Side-chain substitutions in a minibinder for a haloarchaeal ArsR family regulator

The starting design is a 69-residue minibinder that lays two helices against a largely helical ArsR family transcriptional regulator from Haloferacales.

Target sequence: MEQREEPPAGMLDELARVPVDEALDALNHSQRREVLMKLLTRDSQESLPVVFADSKGSADELDRAVTADYAHLSKLAEYGFISWNRDTQEVTQGSNFGDIDPLLQLLADNEAELPDSWL

Starting design: RRRRLSRRARRRLRADREMAAFILRILKRVFEEYLEWRRERGYDDPEELLRTREAYLEFRRRLMRAMEQ

Modelled complex:
Amino acid sequence: MEQREEPPAGMLDELARVPVDEALDALNHSQRREVLMKLLTRDSQESLPVVFADSKGSADELDRAVTADYAHLSKLAEYGFISWNRDTQEVTQGSNFGDIDPLLQLLADNEAELPDSWL
Amino acid sequence: RRRRLSRRARRRLRADREMAAFILRILKRVFEEYLEWRRERGYDDPEELLRTREAYLEFRRRLMRAMEQ
């Protein structure tokens, strides 16, 4: 009785449009997963600061950024899942973020069942 | 040295398959919940059922193909 008005069918329609090969490739590294999952909780205009793993000092002391190297950001930007501002070292949702969003939401909703190797 | 290279490559291949298998398991559960939701409410929009089933089968097929790569 408490699960009332929302049929699960809408998620299936959205999932059918996910570019599966690109989405799986994007998600098969912990740094790319962290970037995408953190962007999921933000509006499309909100930015996520990024620091590089080989940077010294400030990256290890800041809690508000994610660590990712250029190759990971380039891959996500190439798929269009992020927009990467190289001047400010910030990322936002990309023009294709909506294509991976339903899959990210599915994973977030089922976090307790995630494989051990995921996180 | 050989162990290092094999371990890293093996770990990535495992993560890819585990991710796809996890998503497939969740997808099946979502579709089963949708079918139960229809049955419990007497919902009888057959075009919506056909479309939803086709969406499920399409995504499932693409997941299965990705796991075979």
């Amino acid at each position: 009785m408490e699960q009332r008005e929302e049929p699960p069918a809408g998620m299936l329609d959205e999932l059918a449009r996910v570019p599966v090969d690109e989405a799986l490739d994007a998600l098969n590294h912990s740094q790319r997963r962290e970037v995408l999952m953190k962007l999921l909780t933000r509006d499309s205009q909100e930015s996520l600061p990024v620091v590089f793993a080989d940077s010294k000092g400030s990256a290890d002391e800041l809690d508000r950024a994610v660590t990712a190297d250029y190759a990971h950001l380039s891959k996500l930007a190439e798929y269009g899942f992020i927009s990467w501002n190289r001047d400010t070292q910030e990322v936002t949702q990309g023009s294709n973020f909506g294509d991976i969003d339903p899959l990210l939401q599915l994973l977030a909703d089922n976090e307790a069942e995630l494989p051990d190797s995921w996180l | 040295r050989r162990r290092r290279l094999s371990r890293r490559a093996r770990r990535r291949l495992r993560a890819d398959r585990e991710m796809a298998a996890f998503i497939l398991r969740i997808l099946k559960r979502v579709f089963e919940e949708y079918l139960e939701w229809r049955r419990e409410r007497g919902y009888d929009d057959p075009e919506e059922l056909l479309r939803t089933r086709e969406a499920y089968l399409e995504f499932r097929r693409r997941l299965m193909r990705a796991m075979e790569q």

On the binder's first helix, M19, F22, I23 and I26 cover a mostly nonpolar target surface that includes L24, L27, L103, L106, L107 and W118. Further along, V30, F31, Y34 and W37 meet target P7, P8, A9 and L12. The second helix places R51, T52, F59 and R62 along the target stretch from A9 to V20. All structures and effects on binding described here are computed, reflecting how a predictive model judges the interface, and none is measured.

The first candidate, V30L/R41M, is predicted to leave binding about the same. The longer leucine trades target L12 for M11 and L106, while binder position 41 only grazes the target with either side chain. The exchange brings no apparent net gain, and the starting design remains the best design so far.

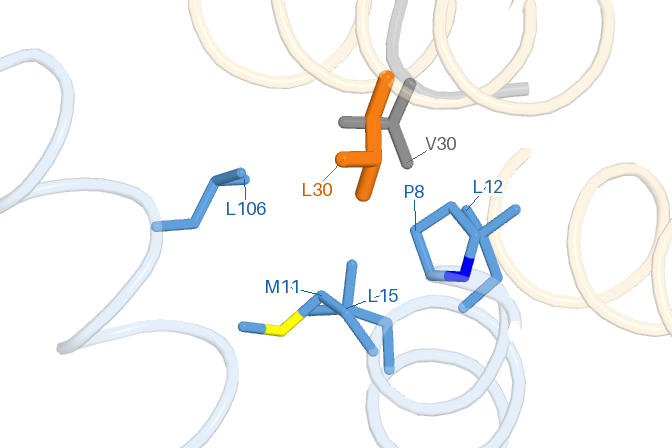
V30L beside target M11, L12 and L106, with the old side chain in gray, the new one in orange and target residues in blue. In every panel, a dashed line is a polar contact in that particular model; the discussion ignores those that don't recur across predictions.

M19Q/I26R is expected to reduce affinity sharply. Binder M19 originally rests on target L24, L27 and W118, and I26 on L106 and N110. The candidate has no reliable pose. Polar or charged groups plausibly suit these greasy surfaces poorly, although the two effects cannot be separated.

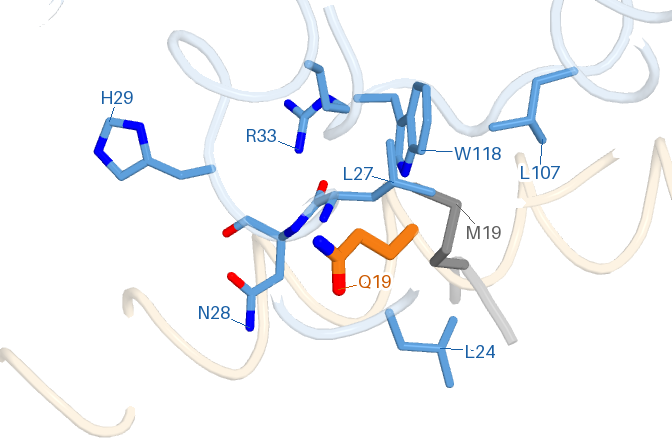
M19Q, overlaid on the earlier design's pose, near target L24, L27 and W118.

The calculation strongly disfavors I23A/F59N. The pair shortens the side chain touching target L103 and replaces the ring covering L15, A16, V18 and V20 with a small amide. No dependable binding mode emerges, probably because both helices give up nonpolar surface.

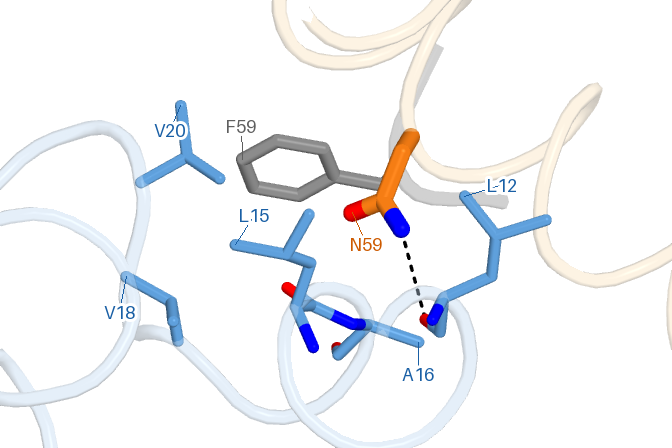
F59N with target L15, A16, V18 and V20.

R25G/Y56W is predicted to impair binding. Binder R25 and Y56 only brush target E113 and L12, respectively, so their contacts explain little, and the candidate's placement is uncertain. Glycine may loosen the first helix, or tryptophan may be too bulky in the second.

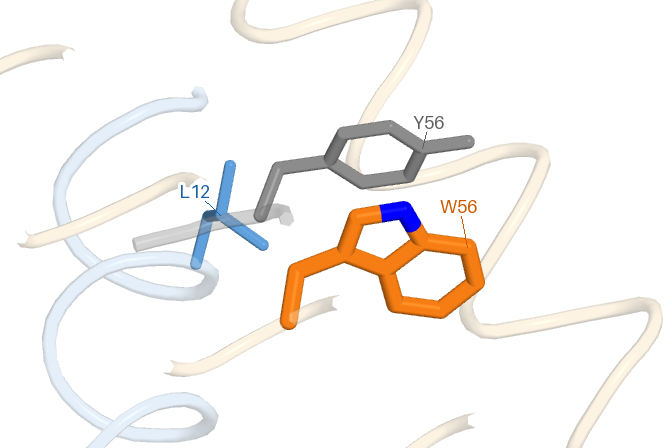
Y56W next to target L12.

A55M alone is expected to reduce affinity. The binder's alanine lies just within reach of target L12, D13 and A16, and with methionine the complex cannot be modelled with confidence. A likely reading is that the second helix passes too close here to admit a long side chain.

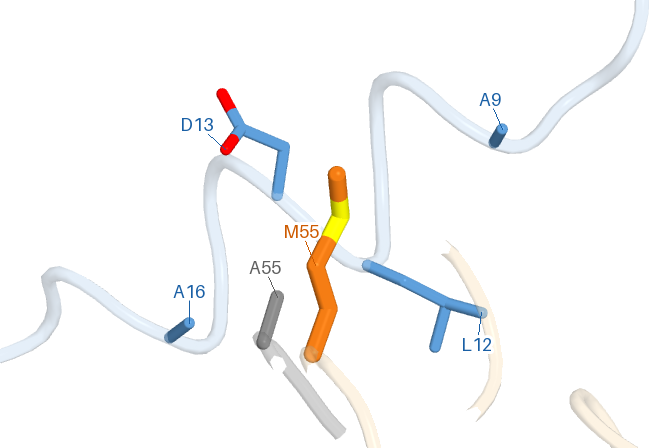
A55M with target A9, L12, D13 and A16.

For E18M/V30A, the calculation shows no clear preference. Binder position 18 swaps a hydrogen bond to target S117 for packing against W118. Alanine at position 30 loses target L12 and only skims M11, and binder F59 loses target A16. Position 30 appears to accept smaller and larger aliphatic residues, though each comes with a second substitution. The starting design is kept.

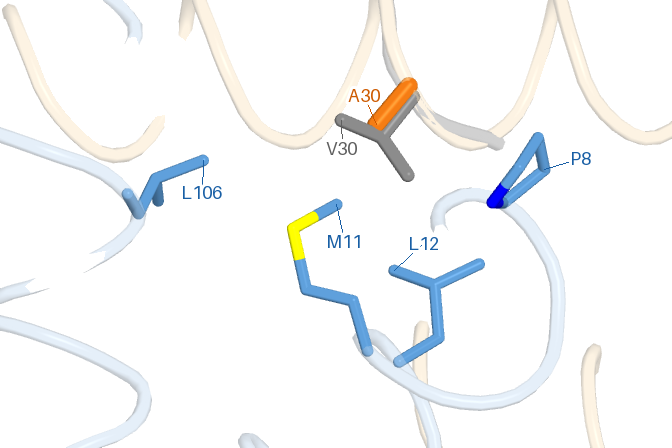
V30A near target M11, L12 and L106.

A55P/Y56V is predicted to impair binding severely. Both binder residues originally sit lightly against target L12, and the candidate yields no trustworthy pose. Proline lacks the backbone NH needed within a helix, and valine is a weak helix former, so distortion of the second helix is a reasonable inference.

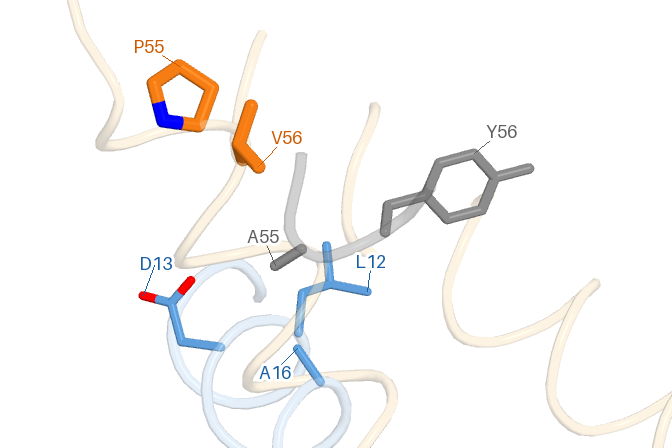
A55P and Y56V, overlaid on the earlier design's pose, beside target L12, D13 and A16.

R41L/L63Q is heavily disfavored by the calculation. Binder R41 scarcely reaches target R4, and L63 scarcely reaches V20, yet the docking becomes uncertain. These marginal contacts do not explain the result. The earlier tolerance of methionine at position 41 casts suspicion on L63Q, which might disturb the binder's own packing, but it is not tested alone.

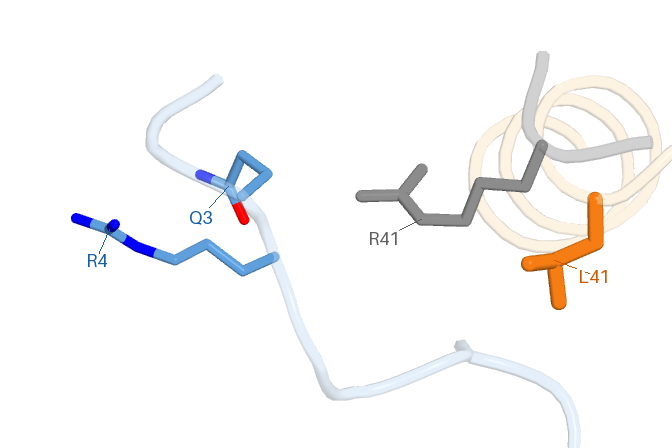
R41L, overlaid on the earlier design's pose, near target Q3 and R4.

With R25K, predicted affinity is essentially unchanged. Lysine preserves both the positive charge and the glancing contact with target E113, as befits a conservative substitution at the rim. It is not carried forward.

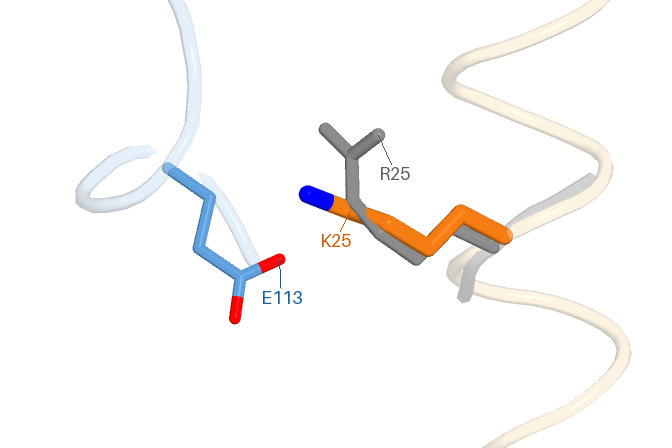
R25K beside target E113.

R62G is expected to cause a large drop in affinity. The binder's arginine hydrogen-bonds to the backbone of target A16 and V18 and lies against V20. Glycine can supply none of these side-chain interactions and also makes a helix more flexible. Either effect could explain why no convincing pose is found.

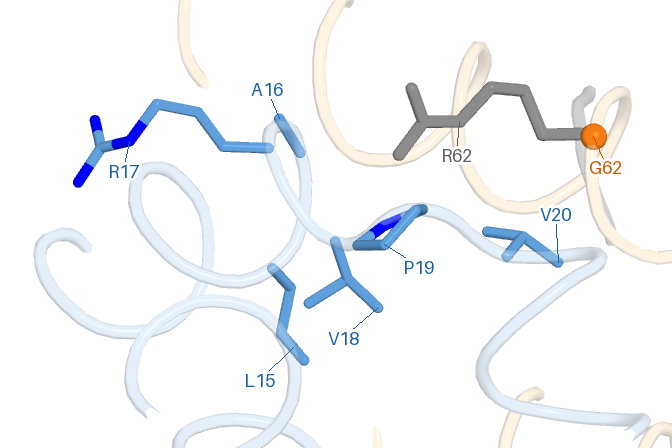
R62G, overlaid on the earlier design's pose, with target A16, V18 and V20.

R51P is predicted to impair binding greatly. It removes the binder's salt bridge to target D13 and puts proline into the second helix, leaving the complex poorly defined. The loss of charge cannot be distinguished from possible damage to the backbone.

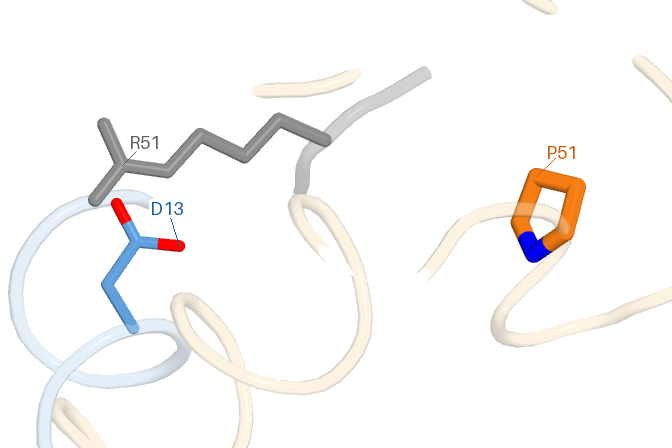
R51P, overlaid on the earlier design's pose, near target D13.

Y34W/R41S has little effect on predicted binding. The larger ring keeps target P8 and A9 and adds P7, but binder W37 loses P8, so packing seems to be redistributed more than increased. Serine at position 41 makes no persistent contact. The starting design is still the best design so far.

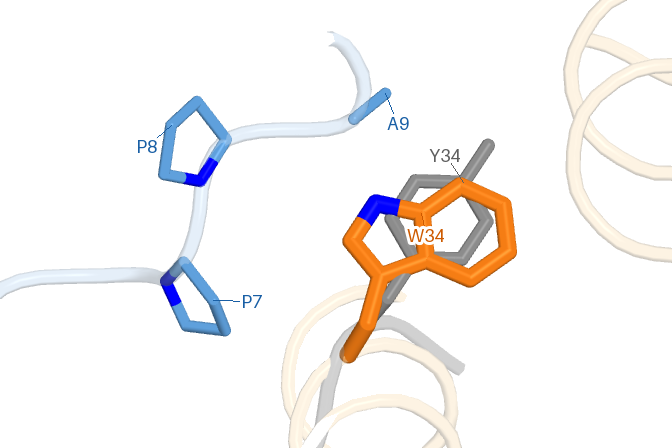
Y34W with target P7, P8 and A9.

R29K/T52Q is expected to enhance affinity. Binder T52 packs against target A9 and L12, whereas the longer glutamine rests on D13 and hydrogen-bonds to both its backbone and its side chain. K29 retains the hydrogen bond to target N110, but the salt bridge to E113 becomes a simple packing contact. Elsewhere, binder V30 gains target L106 and A55 gains D13, while F59 loses A16. The amide's fit to D13 is an attractive explanation, although neither substitution is isolated. Both are carried forward in the new best design so far.

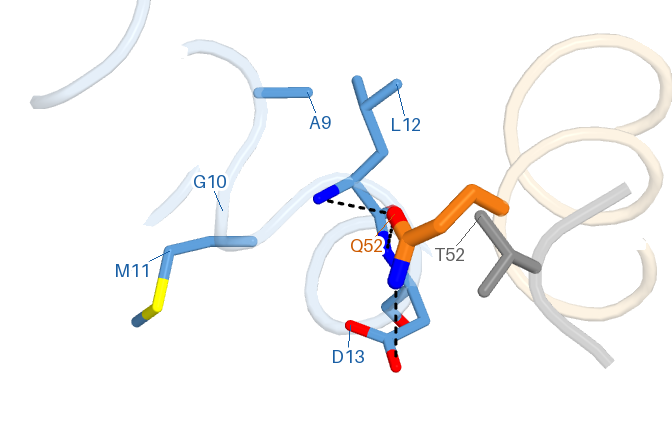
T52Q with target A9, L12 and D13.

Against this design, I23L/R62S is strongly disfavored by the calculation. Leucine still meets target L103, and serine still touches V20, but the arginine's hydrogen bond to the V18 backbone disappears. So does a salt bridge that the best design so far forms between binder R12 and target D25. Together with R62G, this suggests that position 62 needs arginine's reach, though I23L may contribute.

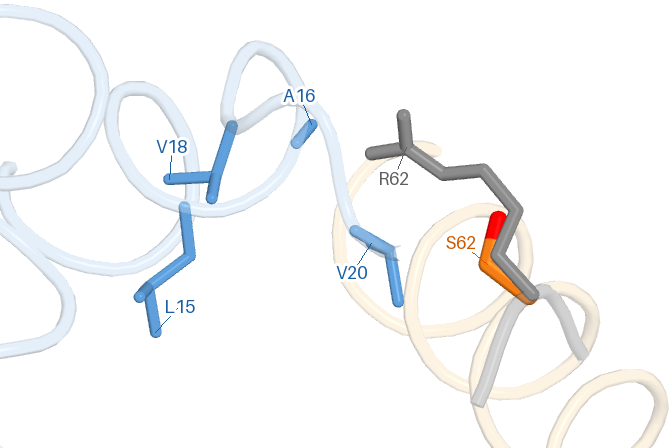
R62S near target A16, V18 and V20.

M19I is predicted to impair binding. Methionine spans target L24, L27 and W118, while the shorter, branched isoleucine keeps only W118. Binder I23 picks up target L107, but R12 loses its salt bridge to D25, and Q52 and A55 no longer pack on D13. Hydrophobicity alone appears insufficient at position 19, where length and flexibility probably matter too.

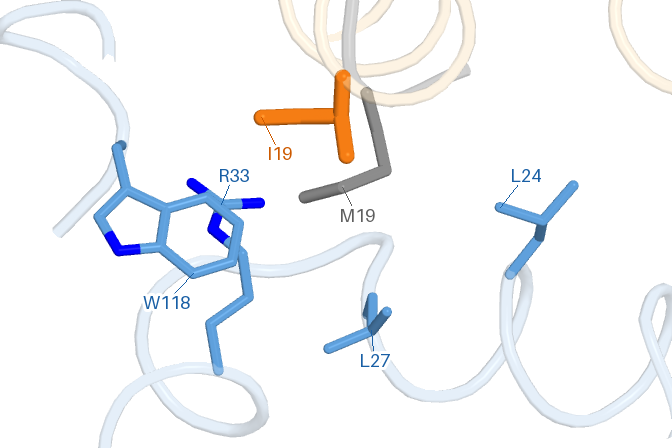
M19I with target L24, L27 and W118.

W37Y/F59Y is expected to reduce affinity substantially. In the best design so far, binder W37 covers target P7 and P8, and F59 sits among L15, V18, V20 and L103. The candidate has no secure pose. A hydroxyl may be as unwelcome in that nonpolar pocket as the earlier asparagine, but the smaller ring at position 37 could also be responsible.

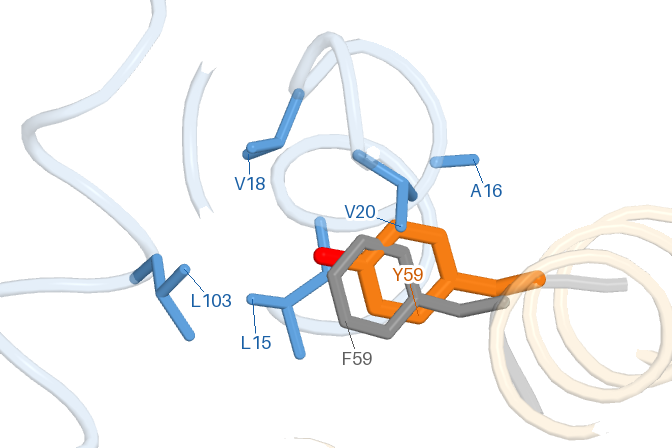
F59Y among target L15, V18, V20 and L103.

A15G is favored by the calculation. Binder position 15 is only in marginal contact with target N28 both before and after, so the contacts do not account for the gain. The substitution joins R29K/T52Q in the best design so far.

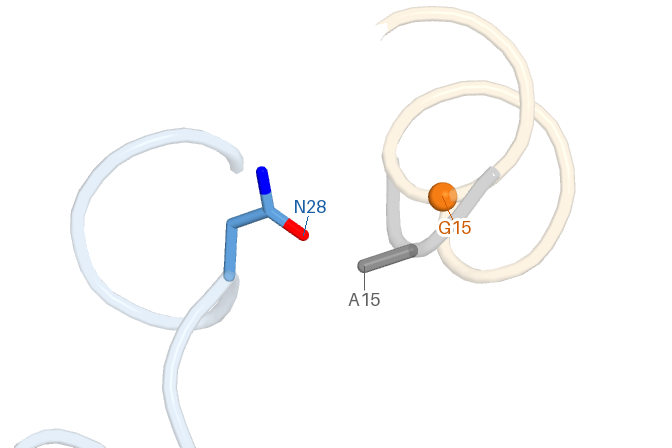
A15G next to target N28.

D16M/R41E is predicted to improve binding. The binder's aspartate hydrogen-bonds to target N28, while methionine lies across L24, D25 and N28. This extends the nonpolar contact beside binder M19 and removes a negative charge near target D21 and D25, though M19 loses a contact with target R33. Position 41 has no lasting target contact as either arginine or glutamate. D16M is therefore the likelier contributor, but the pair is only tested together, and both are kept.

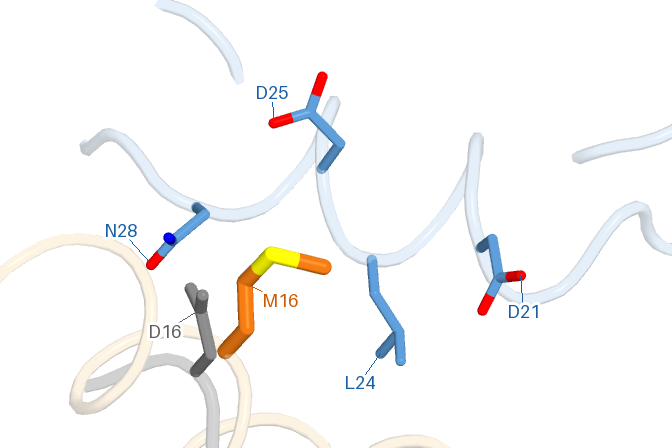
D16M with target D21, L24, D25 and N28.

The best design overall carries A15G/D16M/R29K/R41E/T52Q. The calculation favors it over the starting design by a wide margin, and its interface is predicted with confidence.

Final design: RRRRLSRRARRRLRGMREMAAFILRILKKVFEEYLEWRREEGYDDPEELLRQREAYLEFRRRLMRAMEQ

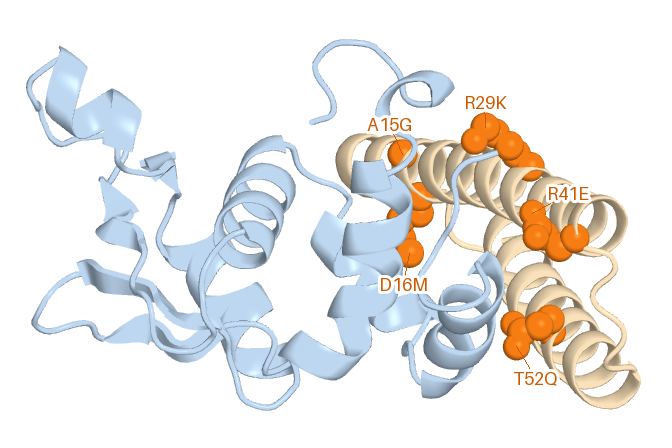
The final complex, with the target in pale blue, the binder in pale orange and side chains that differ from the start as orange spheres.

For this target, the predictions favor a nonpolar core bordered by well-placed polar groups. On the binder's first helix, they favor long, flexible side chains such as M16 and M19 over the target surface around L24 and N28. Binder F22, I23 and I26 continue that core across target W118, L103 and L106, while V30, F31, Y34 and W37 cover L12 and the nearby prolines and alanine. On the second helix, the preferred arrangement has phenylalanine at position 59 in the pocket of target L15, V18, V20 and L103, a small residue at 55, and R51 and Q52 engaging target D13. Arginine is favored at 62, although its only remaining contact in the final model is packing on target V20. At the rim, binder R12 and R25 pair with target D25 and E113, and K29 hydrogen-bonds to N110.

The predictions argue against proline in the second helix, a long side chain at binder position 55, short ones at 62 and isoleucine at 19. They also disfavor candidates with polar groups at 19, 26, 59 or 63, although that evidence comes from paired substitutions. Glycine depends on its location, being favored at 15 and disfavored at 62, while positions 30 and 41 appear comparatively permissive.